# Antibody mutations against Gene 66 protein

The target is Gene 66 protein: MSNVWFTSDLHIGHAKVAEDRDWAGPDHDLHLAELWDEQVGKEDVVWILGDISSGGTRAQLDALGWLLNRPGRKRLILGNHDRPHPMYRDAPRLSRLYWNVLDYMSTAARLRVPLDGGGHTNVLLSHFPYVGDHTAEQRFTQWRLRDEGLILLHGHTHSRIIRSTMTNPRQIHVGLDAWHDLVPMDEVREMVNDIEEGL

The starting antibody Fv, numbered sequentially along each chain, is: VH: QVQLVQSGAEVKKPGSSVKVSCKASGGSISHSDIHWVRQAPGQGLEWMGEIFPENDQTDYNQRFKGRVTITADESTSTAYMELSSLRSEDTAVYYCAREDPEDFLLPMVIWGQGTLVTVSS VL: DIVMTQTPLSLSVTPGQPASISCRSSQSLVNVFGLQLLHWYLQKPGQSPQLLIYEASNRLSGVPDRFSGSGSGTDFTLKISRVEAEDVGVYYCMQSHQLPPTFGQGTKLEIK

Co-folded model of the target and the binder:
């Protein structure tokens, strides 16, 4: 039985981000590899909601090499540090290296999540939240999905908060800075059901 | 067309510091690595370090043992390299260079004109 | 650090004749994706270096087709099929596989 996992904002090889992640210890990339390798099976799917690296040339190549060595099928939802994002002029030409590592790559996706009472609900995947940013000002607004009521899994903010009903009650942060770990589908399902019940 | 324009030649005394600037024109320094490379008179090329200006991530050649500091200012599209505790063997032409903004797999395609730094007592 | 060794260090060529420059690395320059991270630069007198060949064998746009690169792993060659006066300068190989990027010592090309 294959499992589904979520994460975002890996920032492999990014020294400044590694310093901010005291929980990852002295070797950030090794710690993340151990978390991943201990949990993710060969046939599992891992959705990465953007920013595998700091965004420089060497950083992206190193991050892709790091990911290649991880088990499971990797699916990337592109962030602003991922050069294949269509916000970059050279995105089509540069995406080829990413496809060597990834099973799927897109700016957005949709999953169907079972409800406890039966049926399903649609959940969107994006690097960007409906509301919020790592900075005081909201950046990349033209690349954000419009909030038409669907639940959204996102990264980008580097927030320690998983959900903030005061910010937007229907967005769920799956990034490492909130979870310190990969997020299993069961956790996502639980939160999705809570949201659908008004909790 | 992107160009890199560096600050002018400098004459320095041993033990002092120098800060060389590298300004991009016709484009932004965002989304690409900016490298610093030096060349002593009659000698080859030596990589000093790099910065990714968007998030200030730097990597340095350990041969300089913390004497090099590389910074960038995105608002002015300018990168800087500061070399401290200057010695006579630091006399060299200092270049900035960047990857092609259209193809990030092409390291050090666009080069500044070079800045001569002379260290003498 | 990866050591890059060029031979010869100096080359004097009659116009119209071929030239060949060798570059050997102390370690393989092949990354996990099969890319050969070896590049060739020309520094003409009084100028900044200019990229000629990237990833061992690919000519940068605008570089004359008399320049070609070959090799793999640790052994690389730059060839000029017919040397012209404008080819005078110092040729460097450079590896971008590991930090720090390193250059060969250079090969000075002169016209007889």

All structures and outcomes here are computed predictions, with nothing measured experimentally.

## Trial 1: heavy F52N

Q: The starting design is the first template, the running best against which mutations are judged. Its heavy F52, in CDR-H2, lies against target loop residues S54, G55 and G56. What does F52N do?

A: Computed binding goes down, and the antibody cannot be placed reliably. A small amide probably cannot cover this glycine-rich stretch as a flat ring does.

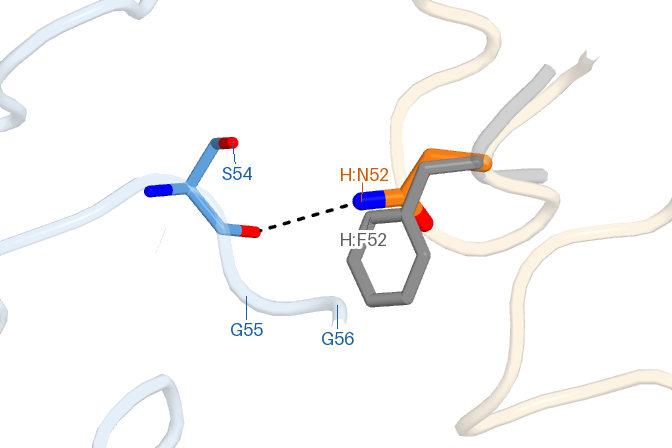
Heavy F52N, with the old side chain gray, the new one orange, and target S54, G55 and G56 blue. These views use one predicted model apiece and draw its polar contacts as dashes; the description keeps to bonds found in a majority of the models.

## Trial 2: light L99W

Q: Light L99, in CDR-L3, rests against target R58 on a helix. How does the bulkier L99W fare?

A: Computed binding is about the same, so the template stays. Tryptophan also rests against target R58, and its extra surface apparently adds little.

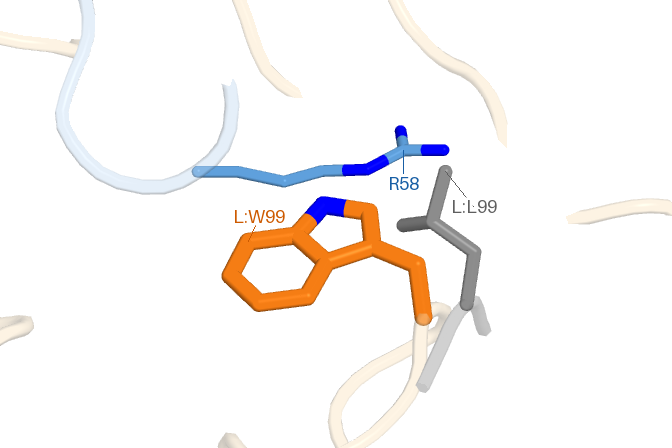
Light L99W beside target R58.

## Trial 3: light L99E

Q: Light L99E replaces the leucine touching target R58 with an acid. What follows?

A: The mutation is predicted to destabilize the complex, and the pose is uncertain. In this template, charge attraction may not repay the cost of stripping water from a carboxylate.

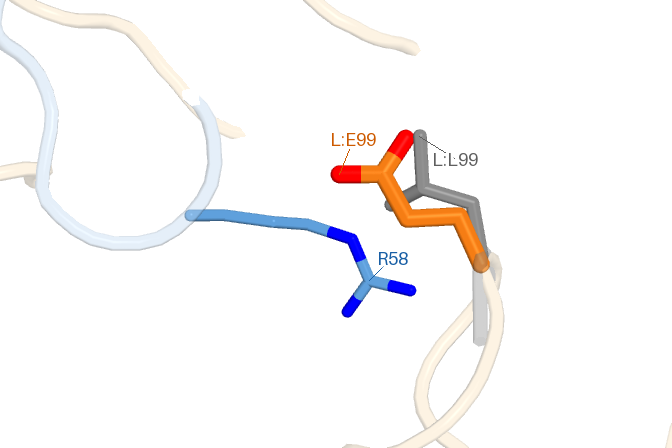
Light L99E beside target R58.

## Trial 4: light L35N

Q: Light L35, in CDR-L1, only grazes target helix residue L97. What is the effect of L35N?

A: It is expected to reduce affinity, and no dependable pose emerges. So faint a contact hardly explains the loss; the leucine may help support its own loop.

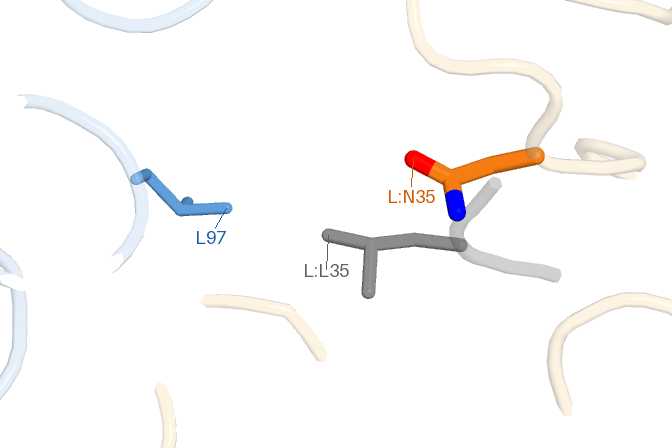
Light L35N near target L97.

## Trial 5: light F33Y

Q: Light F33, in CDR-L1, nestles among target helix residues L64, N100 and V101. What happens when F33Y adds a hydroxyl?

A: The modelled interface deteriorates sharply, leaving the antibody's placement unresolved. This largely hydrophobic site probably lacks room or a hydrogen-bond partner for the hydroxyl.

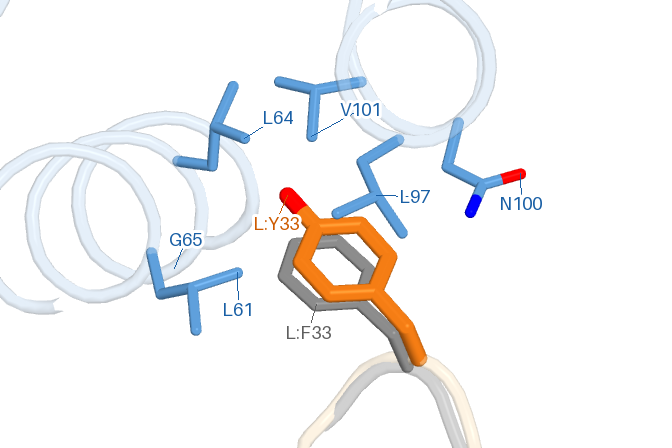
Light F33Y laid onto the earlier design's pose, with target L61, L64, G65, L97, N100 and V101.

## Trial 6: heavy F52P

Q: Heavy F52P puts proline in place of the aromatic ring covering target S54, G55 and G56. How does the complex respond?

A: Computed binding goes down, with no trustworthy pose to inspect. Proline lacks a broad aromatic face, and its restricted backbone may also distort CDR-H2.

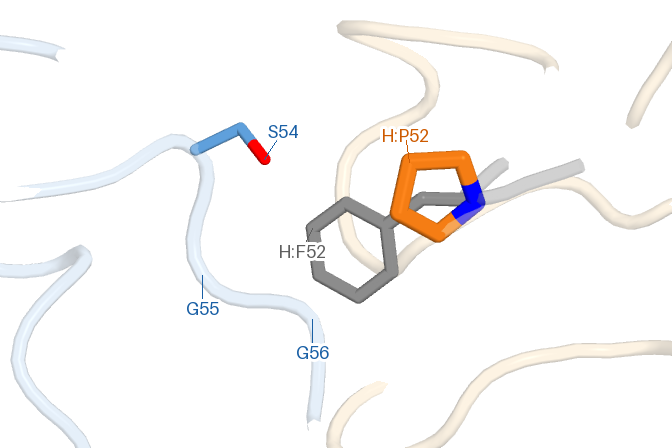
Heavy F52P with target S54, G55 and G56.

## Trial 7: light L99D

Q: Light L99D sets a short acid where leucine meets target R58. What is the result?

A: Affinity is expected to fall, and the binding geometry is unclear. Aspartate plausibly gives up leucine's packing without forming a compensating ion pair.

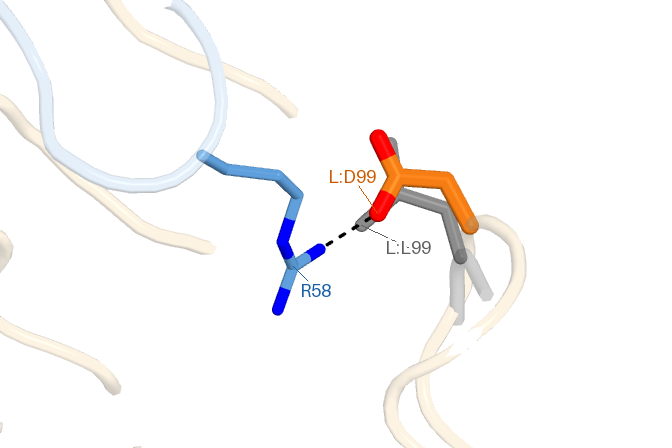
Light L99D beside target R58.

## Trial 8: heavy H31Y

Q: Heavy H31, in CDR-H1, leans on target loop residue Y88 and hydrogen-bonds through its backbone to target R83. What does H31Y do?

A: The modelled interface improves greatly, and this variant becomes the template. Tyrosine keeps these contacts, and its larger ring may fit target Y88 better.

Shifts elsewhere may contribute. Heavy E54 gains a hydrogen bond to target H81, and heavy F104 meets target G56, although heavy E99 and P101 lose their bonds to target T57 and R83, respectively.

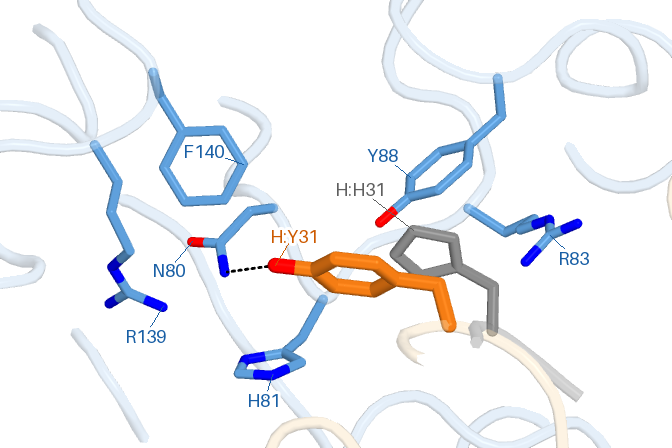
Heavy H31Y among target N80, H81, R83, Y88, R139 and F140.

## Trial 9: heavy E54Q

Q: Heavy E54, in CDR-H2, now touches and hydrogen-bonds to target H81 and forms a salt bridge with target R139. How does E54Q compare?

A: It is predicted to destabilize the complex. Glutamine merely brushes target H81 and R139. Because its shape resembles glutamate's, the missing charge is the likely cause.

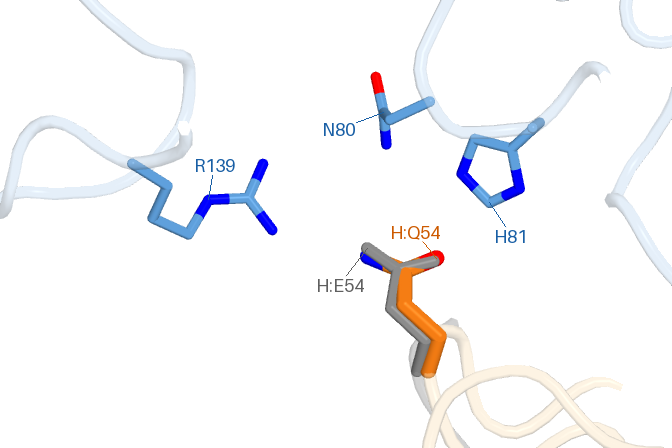
Heavy E54Q with target N80, H81 and R139.

## Trial 10: heavy L105D

Q: Heavy L105, in CDR-H3, sits against target helix residues R93 and L94. What comes of L105D?

A: Predicted affinity holds roughly steady, and leucine stays. Aspartate touches target R93, forms a salt bridge with it and hydrogen-bonds to the target L94 backbone. These gains may be offset by lost packing, including that of heavy D103 against target R93.

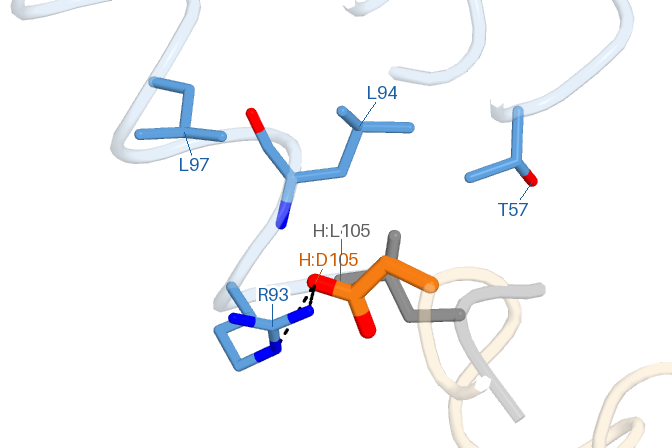
Heavy L105D with target T57, R93, L94 and L97.

## Trial 11: light L99E

Q: Light L99 still contacts target R58. What does L99E do in the template carrying heavy H31Y?

A: Computed binding hardly moves, and the mutation is not kept. Glutamate lies along target R58 and forms a salt bridge with it. A firmer modelled interface elsewhere may let this template tolerate what the starting design could not.

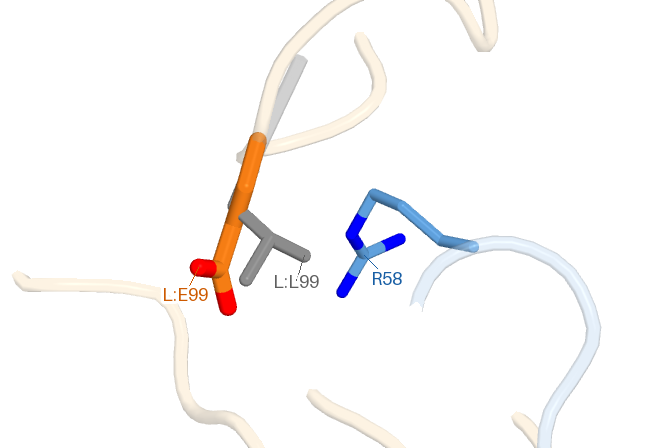
Light L99E next to target R58.

## Trial 12: heavy Y31R

Q: Heavy Y31 has its ring against target Y88 and its backbone bonded to target R83. How does Y31R fare?

A: It is expected to reduce affinity severely, and no reliable pose is found. Arginine probably sacrifices ring packing while bringing positive charge near target R83 and R139.

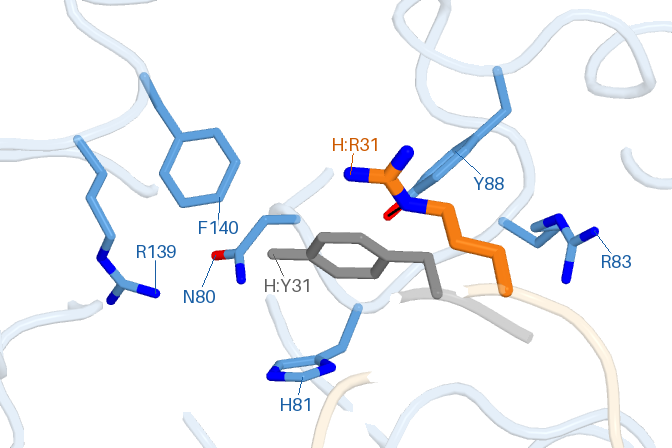
Heavy Y31R among target N80, H81, R83, Y88, R139 and F140.

## Trial 13: heavy E102S

Q: Heavy E102, in CDR-H3, lies against target loop residue R89 and forms a salt bridge with it. What follows from E102S?

A: Computed binding goes up, and the mutation joins the template. Serine only skims target R89 and D90, but heavy E99 regains its hydrogen bond to target T57, heavy F52 reaches target S54, and heavy L105 meets target L61. An exposed salt bridge is often worth little, and releasing this one may let the loops settle better.

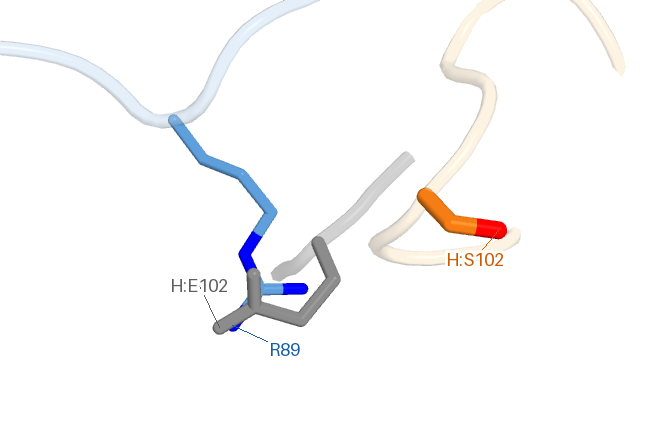
Heavy E102S beside target R89.

## Trial 14: heavy P101W

Q: Heavy P101, in CDR-H3, makes only glancing contact with target R89. What is the effect of P101W?

A: It is predicted to destabilize the complex greatly. Tryptophan contacts target T57, R83, D90 and L94 and hydrogen-bonds to that threonine. However, heavy F104 loses its backbone bond to target T57 and its packing against target R83. The new ring seems to compete with heavy F104, and removing proline may loosen the loop.

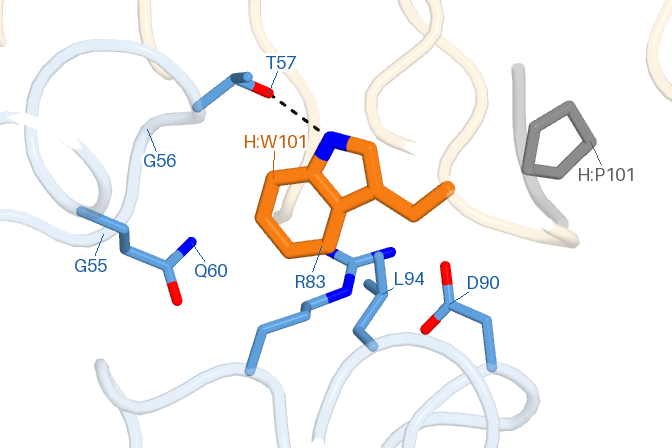
Heavy P101W, with the old binder laid onto the new pose, near target T57, R83, D90 and L94.

## Trial 15: heavy F52Y

Q: Heavy F52 covers target S54, G55 and G56. What happens when F52Y adds a hydroxyl?

A: The mutation is expected to enhance affinity and is carried into the template. Tyrosine stays over target G55 and G56 and hydrogen-bonds to target R83, while heavy D33 gains a bond to target T57. Keeping the ring and adding a polar anchor apparently outweighs drawbacks such as heavy E99 nearing the like-charged target D90.

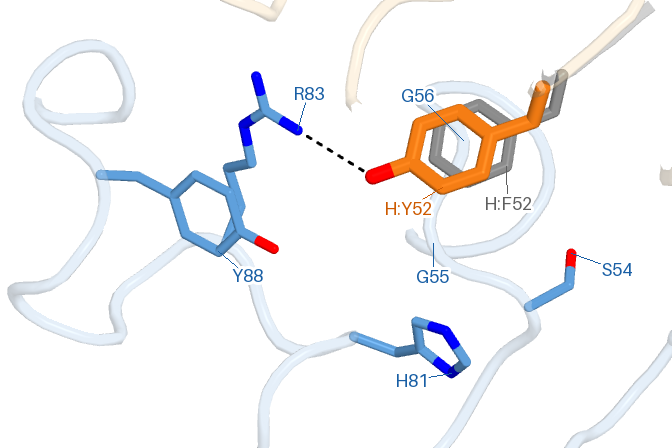
Heavy F52Y with target S54, G55, G56, H81, R83 and Y88.

## Trial 16: light E55Y

Q: Light E55, in CDR-L2, forms a salt bridge with target R93. How does E55Y compare?

A: Computed binding goes down steeply. Tyrosine loses the bridge and scarcely reaches target T57. Hydrogen bonds from heavy D33 to target T57 and heavy Y52 to target R83 also disappear, suggesting that the charge pair helps orient the whole antibody.

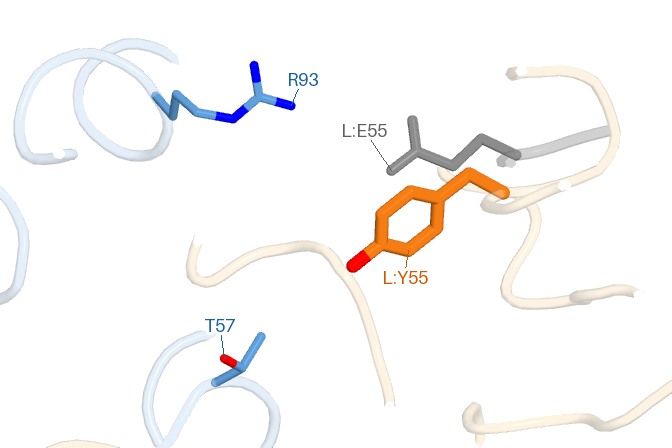
Light E55Y with target T57 and R93.

## Trial 17: heavy E54A

Q: Heavy E54 hydrogen-bonds to target H81 and pairs with target R139. What does E54A do?

A: The modelled interface deteriorates greatly. Alanine makes no consistent target contact, and heavy Y52 loses its bond to target R83. Together with heavy E54Q, this suggests that both charge and reach matter here.

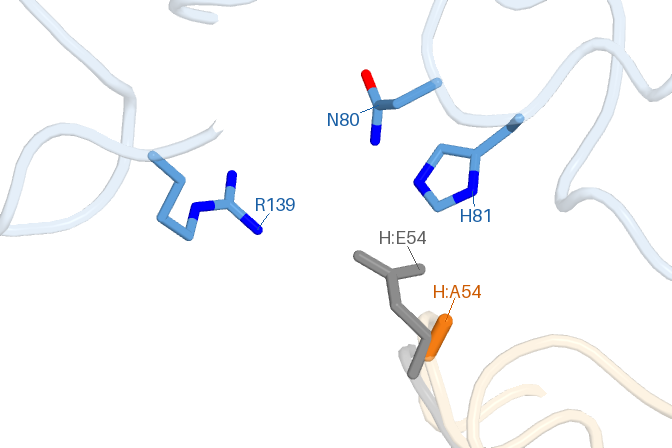
Heavy E54A with target N80, H81 and R139.

## The resulting design: heavy H31Y+F52Y+E102S

The best design overall is the template from trial 15, with computed binding far above that of the start: VH: QVQLVQSGAEVKKPGSSVKVSCKASGGSISYSDIHWVRQAPGQGLEWMGEIYPENDQTDYNQRFKGRVTITADESTSTAYMELSSLRSEDTAVYYCAREDPSDFLLPMVIWGQGTLVTVSS VL: DIVMTQTPLSLSVTPGQPASISCRSSQSLVNVFGLQLLHWYLQKPGQSPQLLIYEASNRLSGVPDRFSGSGSGTDFTLKISRVEAEDVGVYYCMQSHQLPPTFGQGTKLEIK

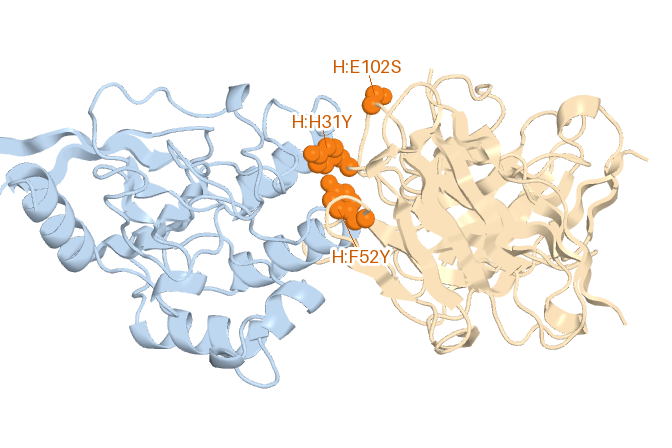
The whole final complex, with the target pale blue, the binder pale orange, and the side chains of heavy H31Y+F52Y+E102S as orange spheres.

## What this target wants from a binder

The predictions favor aromatic rings against the target's loops: tyrosine at heavy 31 beside target Y88, and tyrosine at heavy 52 over target G55 and G56, bonded to target R83. Heavy F104, never itself mutated, sits among target G56, T57, R83 and D90. On the hydrophobic helical patch around target L64, L97 and V101, light 33 strongly favors phenylalanine over tyrosine.

Glutamate is favored at heavy 54, facing target H81 and R139, and at light 55, facing target R93. Other salt bridges appear dispensable: serine outperforms glutamate at heavy 102, and acids offer no predicted gain over leucine at heavy 105 or light 99.

The predictions argue against losing the aromatic rings at heavy 31 and 52, neutralizing the anchoring glutamates, replacing light L35 with asparagine, or crowding CDR-H3 with tryptophan at heavy 101.